# Fitting a minibinder to a bacterial DUF4352 protein

The site on this bacterial DUF4352 domain-containing protein poses a mixed chemical problem. Aromatic rings and a glycine-containing strand lie among acidic and basic side chains, so a binder must cover greasy surface while accommodating groups that prefer water. All structures and binding outcomes here are predictions from modelled interfaces, not measurements.

Target sequence: MKKALLHATLVLLTGLCSFHSGLYAADDDKQVYTDKEVYLRFIQLTPRQIGSFYEGREFKKAAVDKLMAACYVTVIIKNKSEDFLWVDINQWEFLQKGKKIKQLDNAYWKKQWDEIKLKQAHRSTFGWTLMPAERNLYPQEDVGGRIPIPMQTEPFSVVLNFPTGENKQGKMKSVKIDNVICKQDENN

Starting binder, 65 residues: MRTEVQNLIEIIRMFFESEDRVYLKAVLTPEGKVRAFFYDKELGRTVAYEGSLDDGTIPQIPVKQ

Predicted starting complex, target first:
């Protein structure tokens, strides 16, 4: 009884002491989702890591500042099924407390790049890092890229909706990933 | 100093290189595409991903075996 109470207290203290543990510490099960039909791996970079990536490709401060202001949900997707699995990120939902978070789409980024006259080579580099808007994955094929959203200070959920079959006529495959965060830099 | 070909190869490797998918080489096709080849240990075969230098938005797709 006393040892059982101590174990219950430890679990409770872990929950209490780790109030932000679920937000800061991603365990491997929550970074990777897999079932019979799909494999998903989520990758989180901080604003500084994003900034460093594009700075290394000679993006200047004005562009880097715009890039660092967004949050990037990076995902690698593998079709494990025997059917077509369609990636169509416009059918995905980013949800926070029952409200939808709108993706930063191509029109948003075109406006940002036009404002600073970003050269075409850098617009291409940025585009290569993005998740394709739509892709048909044959069995065992994969795809990956970044999905930009406005920066979030609270956790959110991602509902990934995958049309299946020829011409998207099959059943929808849906996966919900909870407790996704916009990873933040550590204070120095 | 970094060419656009080198940059695209690095981006493809960032997404698809892993302990189980080993980078082999990349080529520039006559059509102006960069095709990067990897050995996939899980599948036991070579796979490839391809991007276009002329397209600002590049799908990363496997090449047919």
């Amino acid at each position: 009884m006393k040892k059982a109470l101590l174990h219950a207290t430890l679990v409770l203290l872990t929950g209490l002491c780790s109030f932000h543990s679920g937000l800061y510490a991603a365990d491997d099960d929550k970074q990777v989702y897999t079932d019979k039909e799909v494999y998903l791996r989520f990758i989180q970079l901080t604003p500084r890591q994003i900034g460093s990536f594009y700075e290394g490709r000679e993006f200047k401060k004005a562009a880097v500042d715009k890039l660092m202001a967004a949050c990037y949900v990076t995902v690698i997707i593998k079709n494990k099924s025997e059917d077509f699995l369609w990636v169509d990120i416009n059918q995905w939902e980013f949800l926070q407390k029952g409200k939808k978070i709108k993706q930063l789409d191509n029109a948003y980024w075109k406006k940002q790049w036009d404002e600073i006259k970003l050269k075409q080579a850098h617009r291409s580099t940025f585009g290569w890092t993005l998740m394709p808007a739509e892709r048909n994955l044959y069995p065992q094929e994969d795809v990956g890229g970044r999905i930009p959203i406005p920066m979030q200070t609270e956790p959110f959920s991602v509902v990934l909706n995958f049309p299946t079959g020829e011409n998207k006529q099959g059943k929808m495959k849906s996966v919900k990933i909870d407790n996704v965060i916009c990873k933040q830099d550590e204070n120095n | 100093m970094r060419t656009e070909v080198q940059n695209l190869i690095e981006i493809i490797r960032m997404f698809f290189e892993s302990e189980d998918r080993v980078y082999l080489k990349a080529v520039l096709t006559p059509e102006g595409k960069v095709r990067a080849f990897f050995y996939d240990k899980e599948l036991g075969r070579t796979v490839a991903y391809e991007g276009s230098l002329d397209d600002g938005t590049i799908p990363q797709i496997p090449v047919k075996q």

Each candidate edits the incumbent, the best binder so far, and is compared with it.

## The helix and the target's aromatic patch

Q: Binder Asn7 hydrogen-bonds to target Arg57 and Thr125, while Leu8, Ile11 and Met14 together cover target Trp128, Thr129 and Phe53. What follows from changing asparagine 7 to glutamate, leucine 8 to methionine, isoleucine 11 to histidine and methionine 14 to glutamine?

A: The modelled interface deteriorates sharply, leaving no reliable pose. A more polar helix face probably suits the aromatic patch poorly, though no single edit can be blamed.

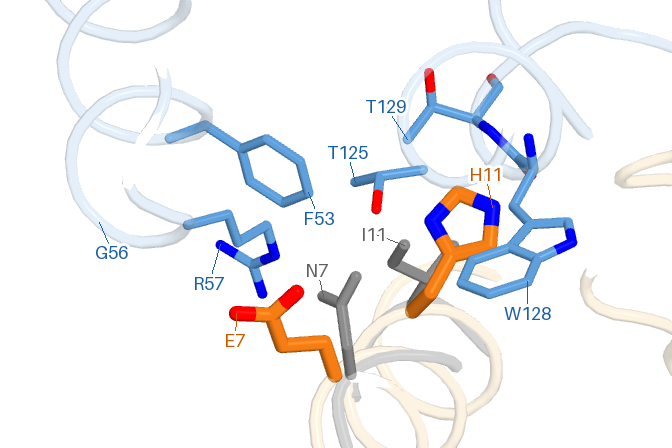
Isoleucine 11 to histidine and asparagine 7 to glutamate near target Arg57 and Trp128, with old side chains gray, new ones orange and target residues blue. The close-ups each come from a single predicted structure, whose polar contacts are dashed; the text counts only contacts that most of the models share.

Q: Binder Phe15 rests against target Ile76, Thr129, Gly144 and Gly145, while Pro62 has no regular partner. What about phenylalanine 15 to glutamine with proline 62 to tyrosine?

A: Predicted affinity is far lower, and the binder's placement is uncertain. Glycines expose backbone that a ring may cover better than an amide, although the tyrosine could also contribute.

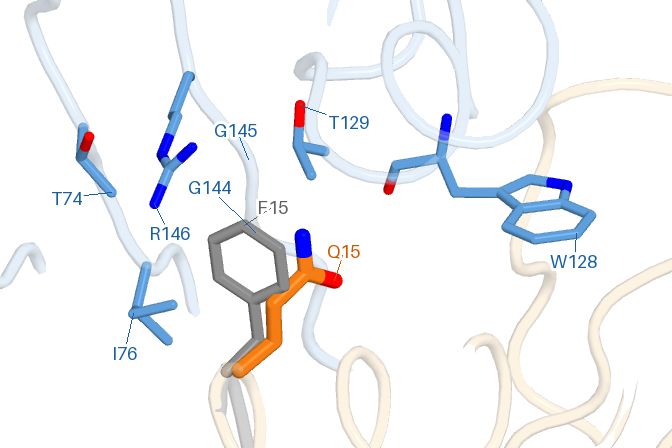
Phenylalanine 15 to glutamine beside target Ile76, Thr129, Gly144 and Gly145.

Q: Binder Glu4 lies against target Trp128. How does glutamate 4 to glutamine fare?

A: The modelled interface improves, and the edit is kept. Gln4 touches target Trp128 and Ala121 and hydrogen-bonds to Thr125 and the Ala121 backbone. Binder Ile11 gains target Phe53, while binder Asn7 loses its hydrogen bonds. The amide likely helps because it can donate hydrogen bonds and is easier to bury than a charge.

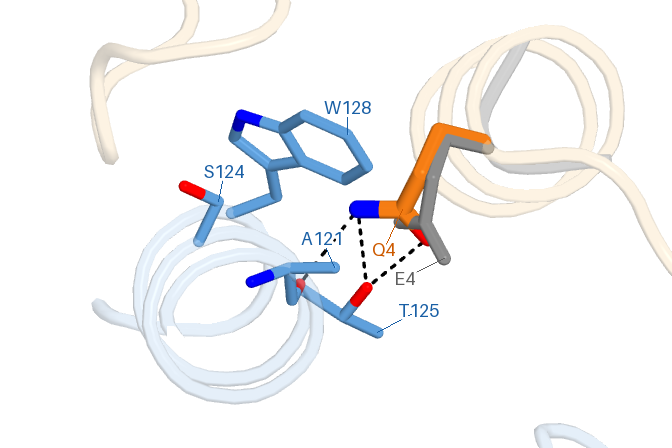
Glutamate 4 to glutamine beside target Ala121, Thr125 and Trp128.

## The binder's sheet and the charged rim

Q: Neither binder Glu19, in a loop, nor Tyr23, in the first strand, consistently touches the target. What do glutamate 19 to arginine and tyrosine 23 to valine do?

A: They are predicted to be very damaging, and no dependable pose emerges. Direct contacts do not explain this.

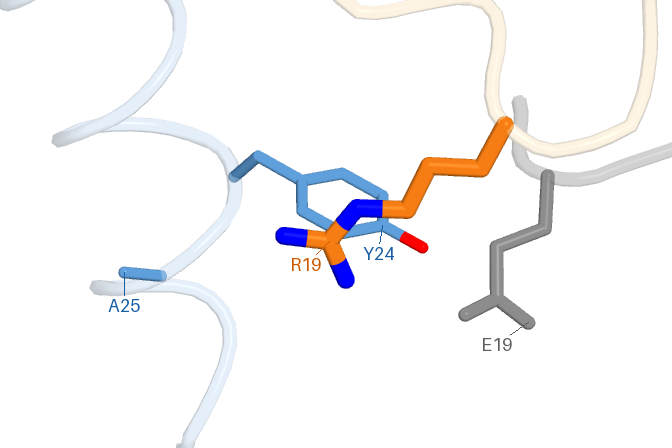
Glutamate 19 to arginine with target Tyr24 and Ala25.

Q: Binder Arg2 touches target Arg57 and hydrogen-bonds to the target's Gly56 backbone, while binder Tyr49 touches and hydrogen-bonds to target Asp142. What about arginine 2 to lysine with tyrosine 49 to asparagine?

A: The pair is predicted to weaken binding greatly, with no clear placement. Asparagine may be too short to reach the aspartate, but its effect is not isolated.

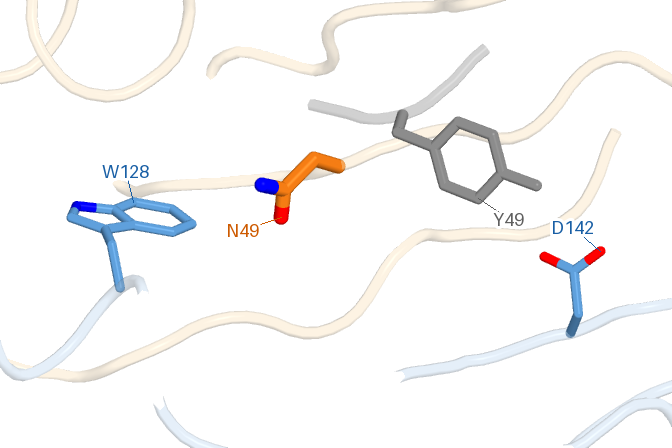
Tyrosine 49 to asparagine near target Trp128 and Asp142.

Q: Binder Phe16 covers target Asp142, Val143 and Gly144, and binder Glu42 forms a salt bridge with target Lys78. What comes of phenylalanine 16 to arginine with glutamate 42 to aspartate?

A: Predicted affinity is much lower, and the new contacts cannot be trusted. Replacing a ring with a charge and shortening the loop's acid could each be costly.

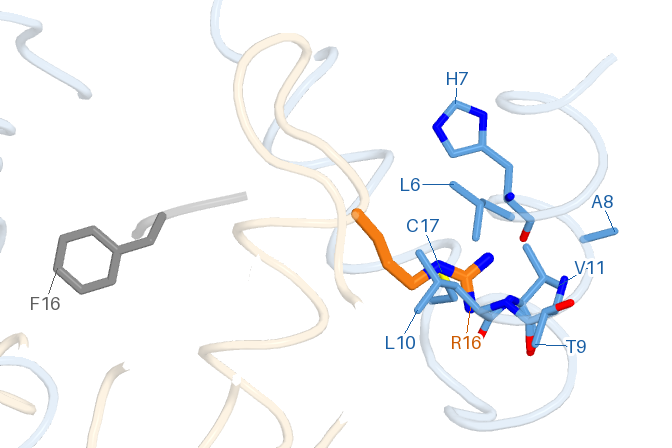
Phenylalanine 16 to arginine with target Leu6 through Val11 and Cys17.

Q: Binder Arg2 contacts target Gly56 and Arg57, Glu10 pairs with target Arg57, Ser52 bonds through its backbone to target Trp128, and Pro59 grazes target Arg135. What about arginine 2 to valine, glutamate 10 to aspartate, serine 52 to aspartate and proline 59 to aspartate?

A: The set is predicted to be advantageous and carries forward. Asp59 forms a salt bridge with target Arg135, Asp52 keeps the backbone bond, and binder Asn7 regains its hydrogen bonds. Val2 disengages, and Asp10 only brushes target Arg57. A more negative binder may suit these arginines, though no edit earns individual credit.

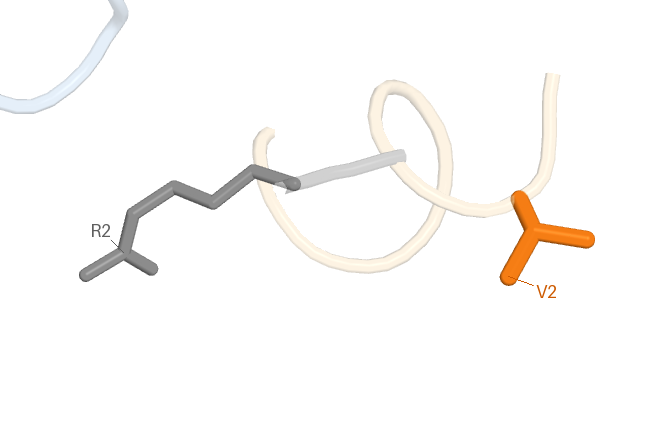
Arginine 2 to valine, with no target residue close enough to draw.

Q: Binder Asn7 hydrogen-bonds to target Arg57 and Thr125, and binder Arg21 pairs with target Asp142 near the like-charged Lys78. How do asparagine 7 to isoleucine and arginine 21 to phenylalanine fare?

A: The modelled interface deteriorates greatly. Ile7 rests against target Arg57, Thr125 and Trp128 without hydrogen bonds, Phe21 finds no lasting partner, and binder Tyr49 loses packing against target Asp142. Nonpolar contact apparently cannot replace the lost polar links.

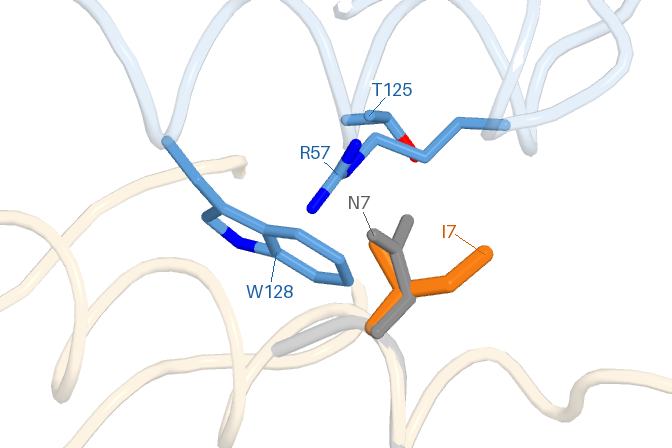
Asparagine 7 to isoleucine among target Arg57, Thr125 and Trp128.

## The helix and loop around target Trp128

Q: Binder Thr3 has no regular partner, and Leu8 leans on target Trp128. What about threonine 3 to lysine with leucine 8 to valine?

A: Predicted affinity is higher, making this the incumbent. Lys3 forms a salt bridge with target Glu58, and Val8 still meets the tryptophan. Backbone hydrogen bonds appear from binder Asp54 to target Gln120 and Ser124, and from binder Gly56 to target Trp128, while Asn7 on the binder loses its bonds. The charge pair may help, as may a closer fit around the smaller valine.

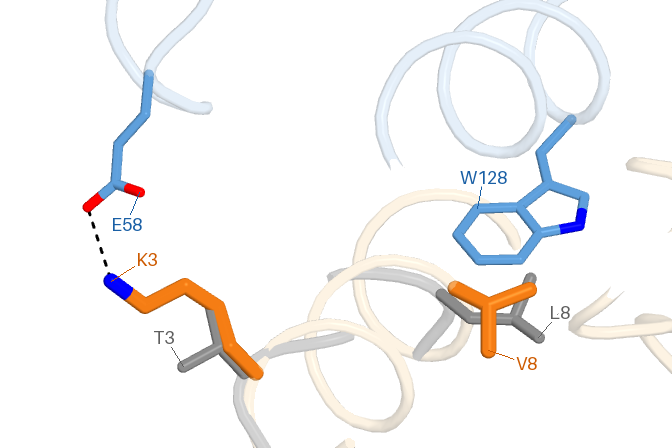
Leucine 8 to valine and threonine 3 to lysine with target Trp128 and Glu58.

Q: Binder Val8 and Leu53 touch target Trp128, the backbones of binder Leu53 and Asp54 bond to target Ser124, and binder Asp55 skims that serine. What follows from valine 8 to threonine, leucine 53 to methionine, aspartate 54 to asparagine and aspartate 55 to serine?

A: Together they are predicted to be severely damaging, with no credible pose. Disturbed packing around the tryptophan is a plausible cause.

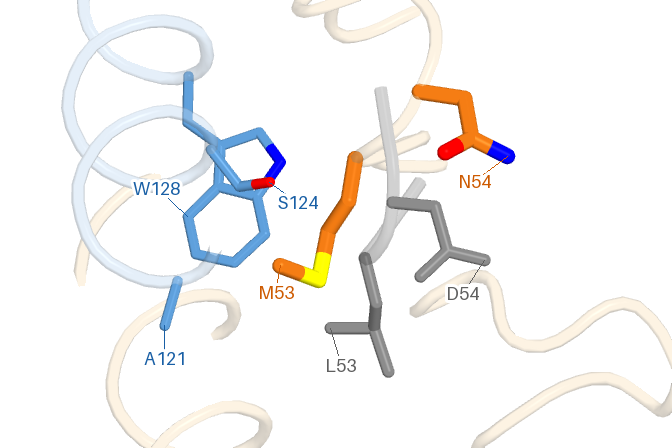
Leucine 53 to methionine and aspartate 54 to asparagine near target Ala121, Ser124 and Trp128.

Q: Binder Asp59 pairs with target Arg135. What does aspartate 59 to glutamate do?

A: It is predicted to be tolerated, without gain, so the incumbent stays. Glu59 hardly reaches the arginine, suggesting that this salt bridge contributes little.

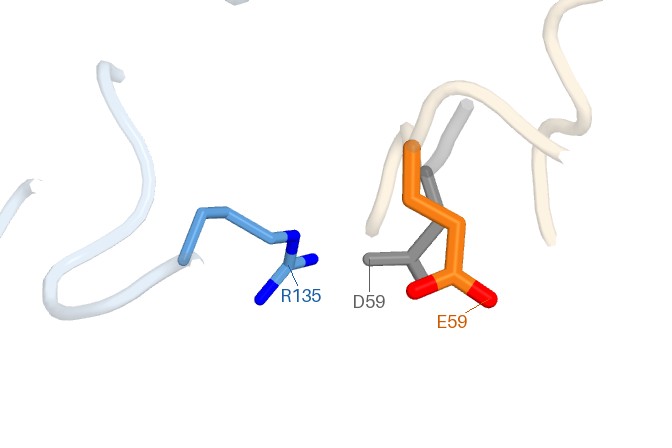
Aspartate 59 to glutamate beside target Arg135.

Q: Binder Asn7 now only grazes target Arg57, Thr125 and Trp128, and binder Val8 sits against the tryptophan. What about asparagine 7 to isoleucine with valine 8 to isoleucine?

A: Predicted affinity is lower. The isoleucines pack against those same partners, but binder Leu53 and Asp54 lose their backbone bonds to the target. Extra bulk may push that loop away.

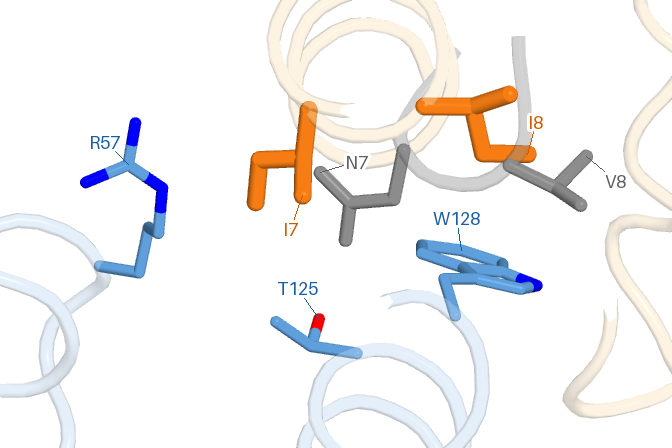
Asparagine 7 to isoleucine and valine 8 to isoleucine near target Arg57, Thr125 and Trp128.

Q: Binder Asp54 bonds through its backbone to target Gln120 and Ser124, and binder Asp59 pairs with target Arg135. How do aspartate 54 to isoleucine and aspartate 59 to glutamate fare?

A: Predicted affinity is about the same, and neither is kept. Both new residues only brush those partners, so these polar links seem dispensable.

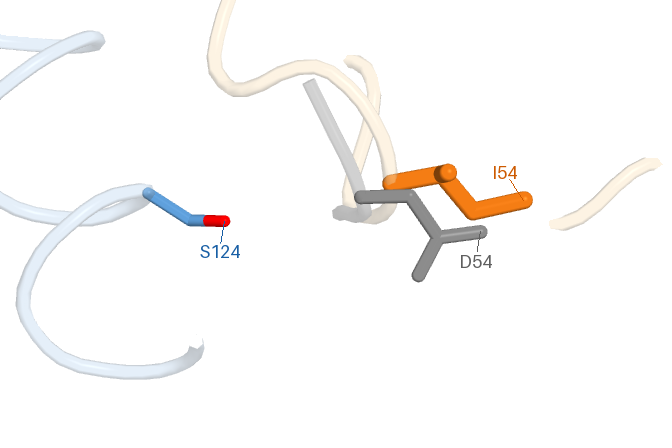
Aspartate 54 to isoleucine beside target Ser124.

## The strands of binder and target

Q: Binder Val27, in the first strand, makes no lasting target contact, while Asp59 pairs with target Arg135. What about valine 27 to isoleucine with aspartate 59 to glutamate?

A: The modelled interface is about as good as before, and the incumbent remains. Ile27 finds no partner and Glu59 skims the arginine, again suggesting a permissive edge.

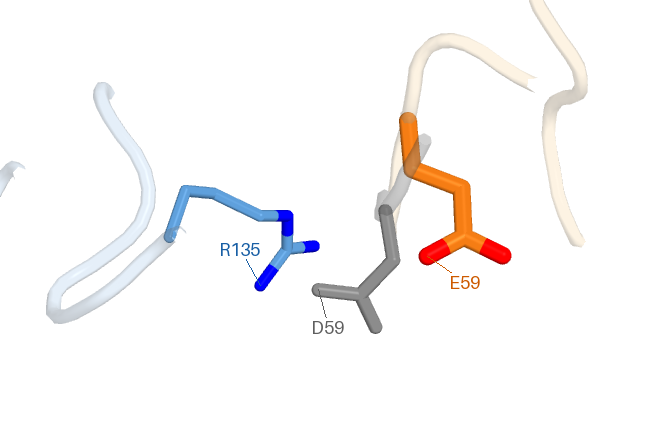
Aspartate 59 to glutamate near target Arg135.

Q: What does valine 27 to isoleucine do alone, at this position without a target partner?

A: Predicted binding is essentially unchanged, and the edit is dropped. Ile27 stays out of the interface, where an extra carbon probably matters little.

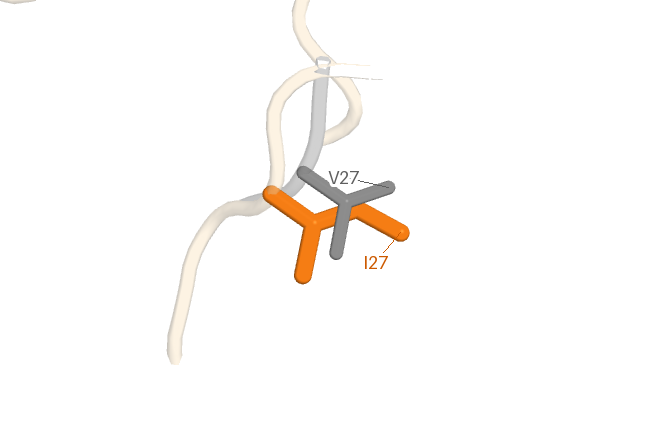
Valine 27 to isoleucine, with no target residue near enough to show.

Q: Binder Phe16 spans target Asp142, Val143 and Gly144. What comes of phenylalanine 16 to methionine?

A: This is predicted to weaken binding, so phenylalanine stays. Met16 touches only target Val143, and binder Tyr49 loses its hydrogen bond to target Asp142. A flat ring likely covers this strand better than a flexible chain.

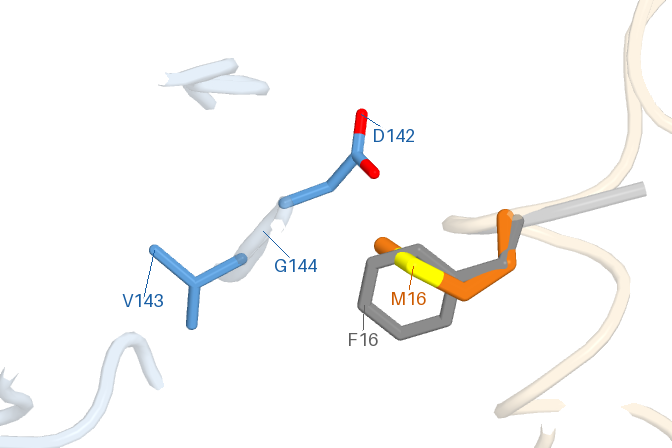
Phenylalanine 16 to methionine beside target Asp142, Val143 and Gly144.

## The whole interface

The best design is the candidate that introduces Lys3 and Val8, inheriting Val2, Gln4, Asp10, Asp52 and Asp59. Its predicted affinity is far higher than the starting binder's.

Final sequence: MVKQVQNVIDIIRMFFESEDRVYLKAVLTPEGKVRAFFYDKELGRTVAYEGDLDDGTIDQIPVKQ

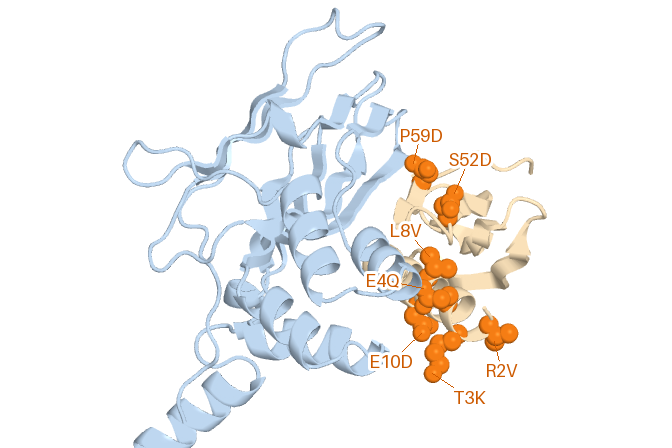
The final complex, with the target pale blue, the binder pale orange and side chains that differ from the start as orange spheres.

The predictions favor nonpolar cover for target Trp128 and Phe53, supplied by binder Val8, Ile11, Met14, Leu53 and Ile58, and rings at binder positions 15 and 16 over target Gly144 and Gly145. The clearest single-edit preferences are a neutral amide over an acid at position 4 and phenylalanine over methionine at 16.

On the weaker evidence of combined edits, they also favor complementary rim residues: binder Lys3 for target Glu58, binder Arg21 and Tyr49 for target Asp142, and binder Glu42 for target Lys78. Binder positions 27, 54 and 59 accept the substitutions tried. The predictions argue against making the helix's nonpolar face polar, adding bulk at positions 7 and 8 together, or removing the partners of target Asp142.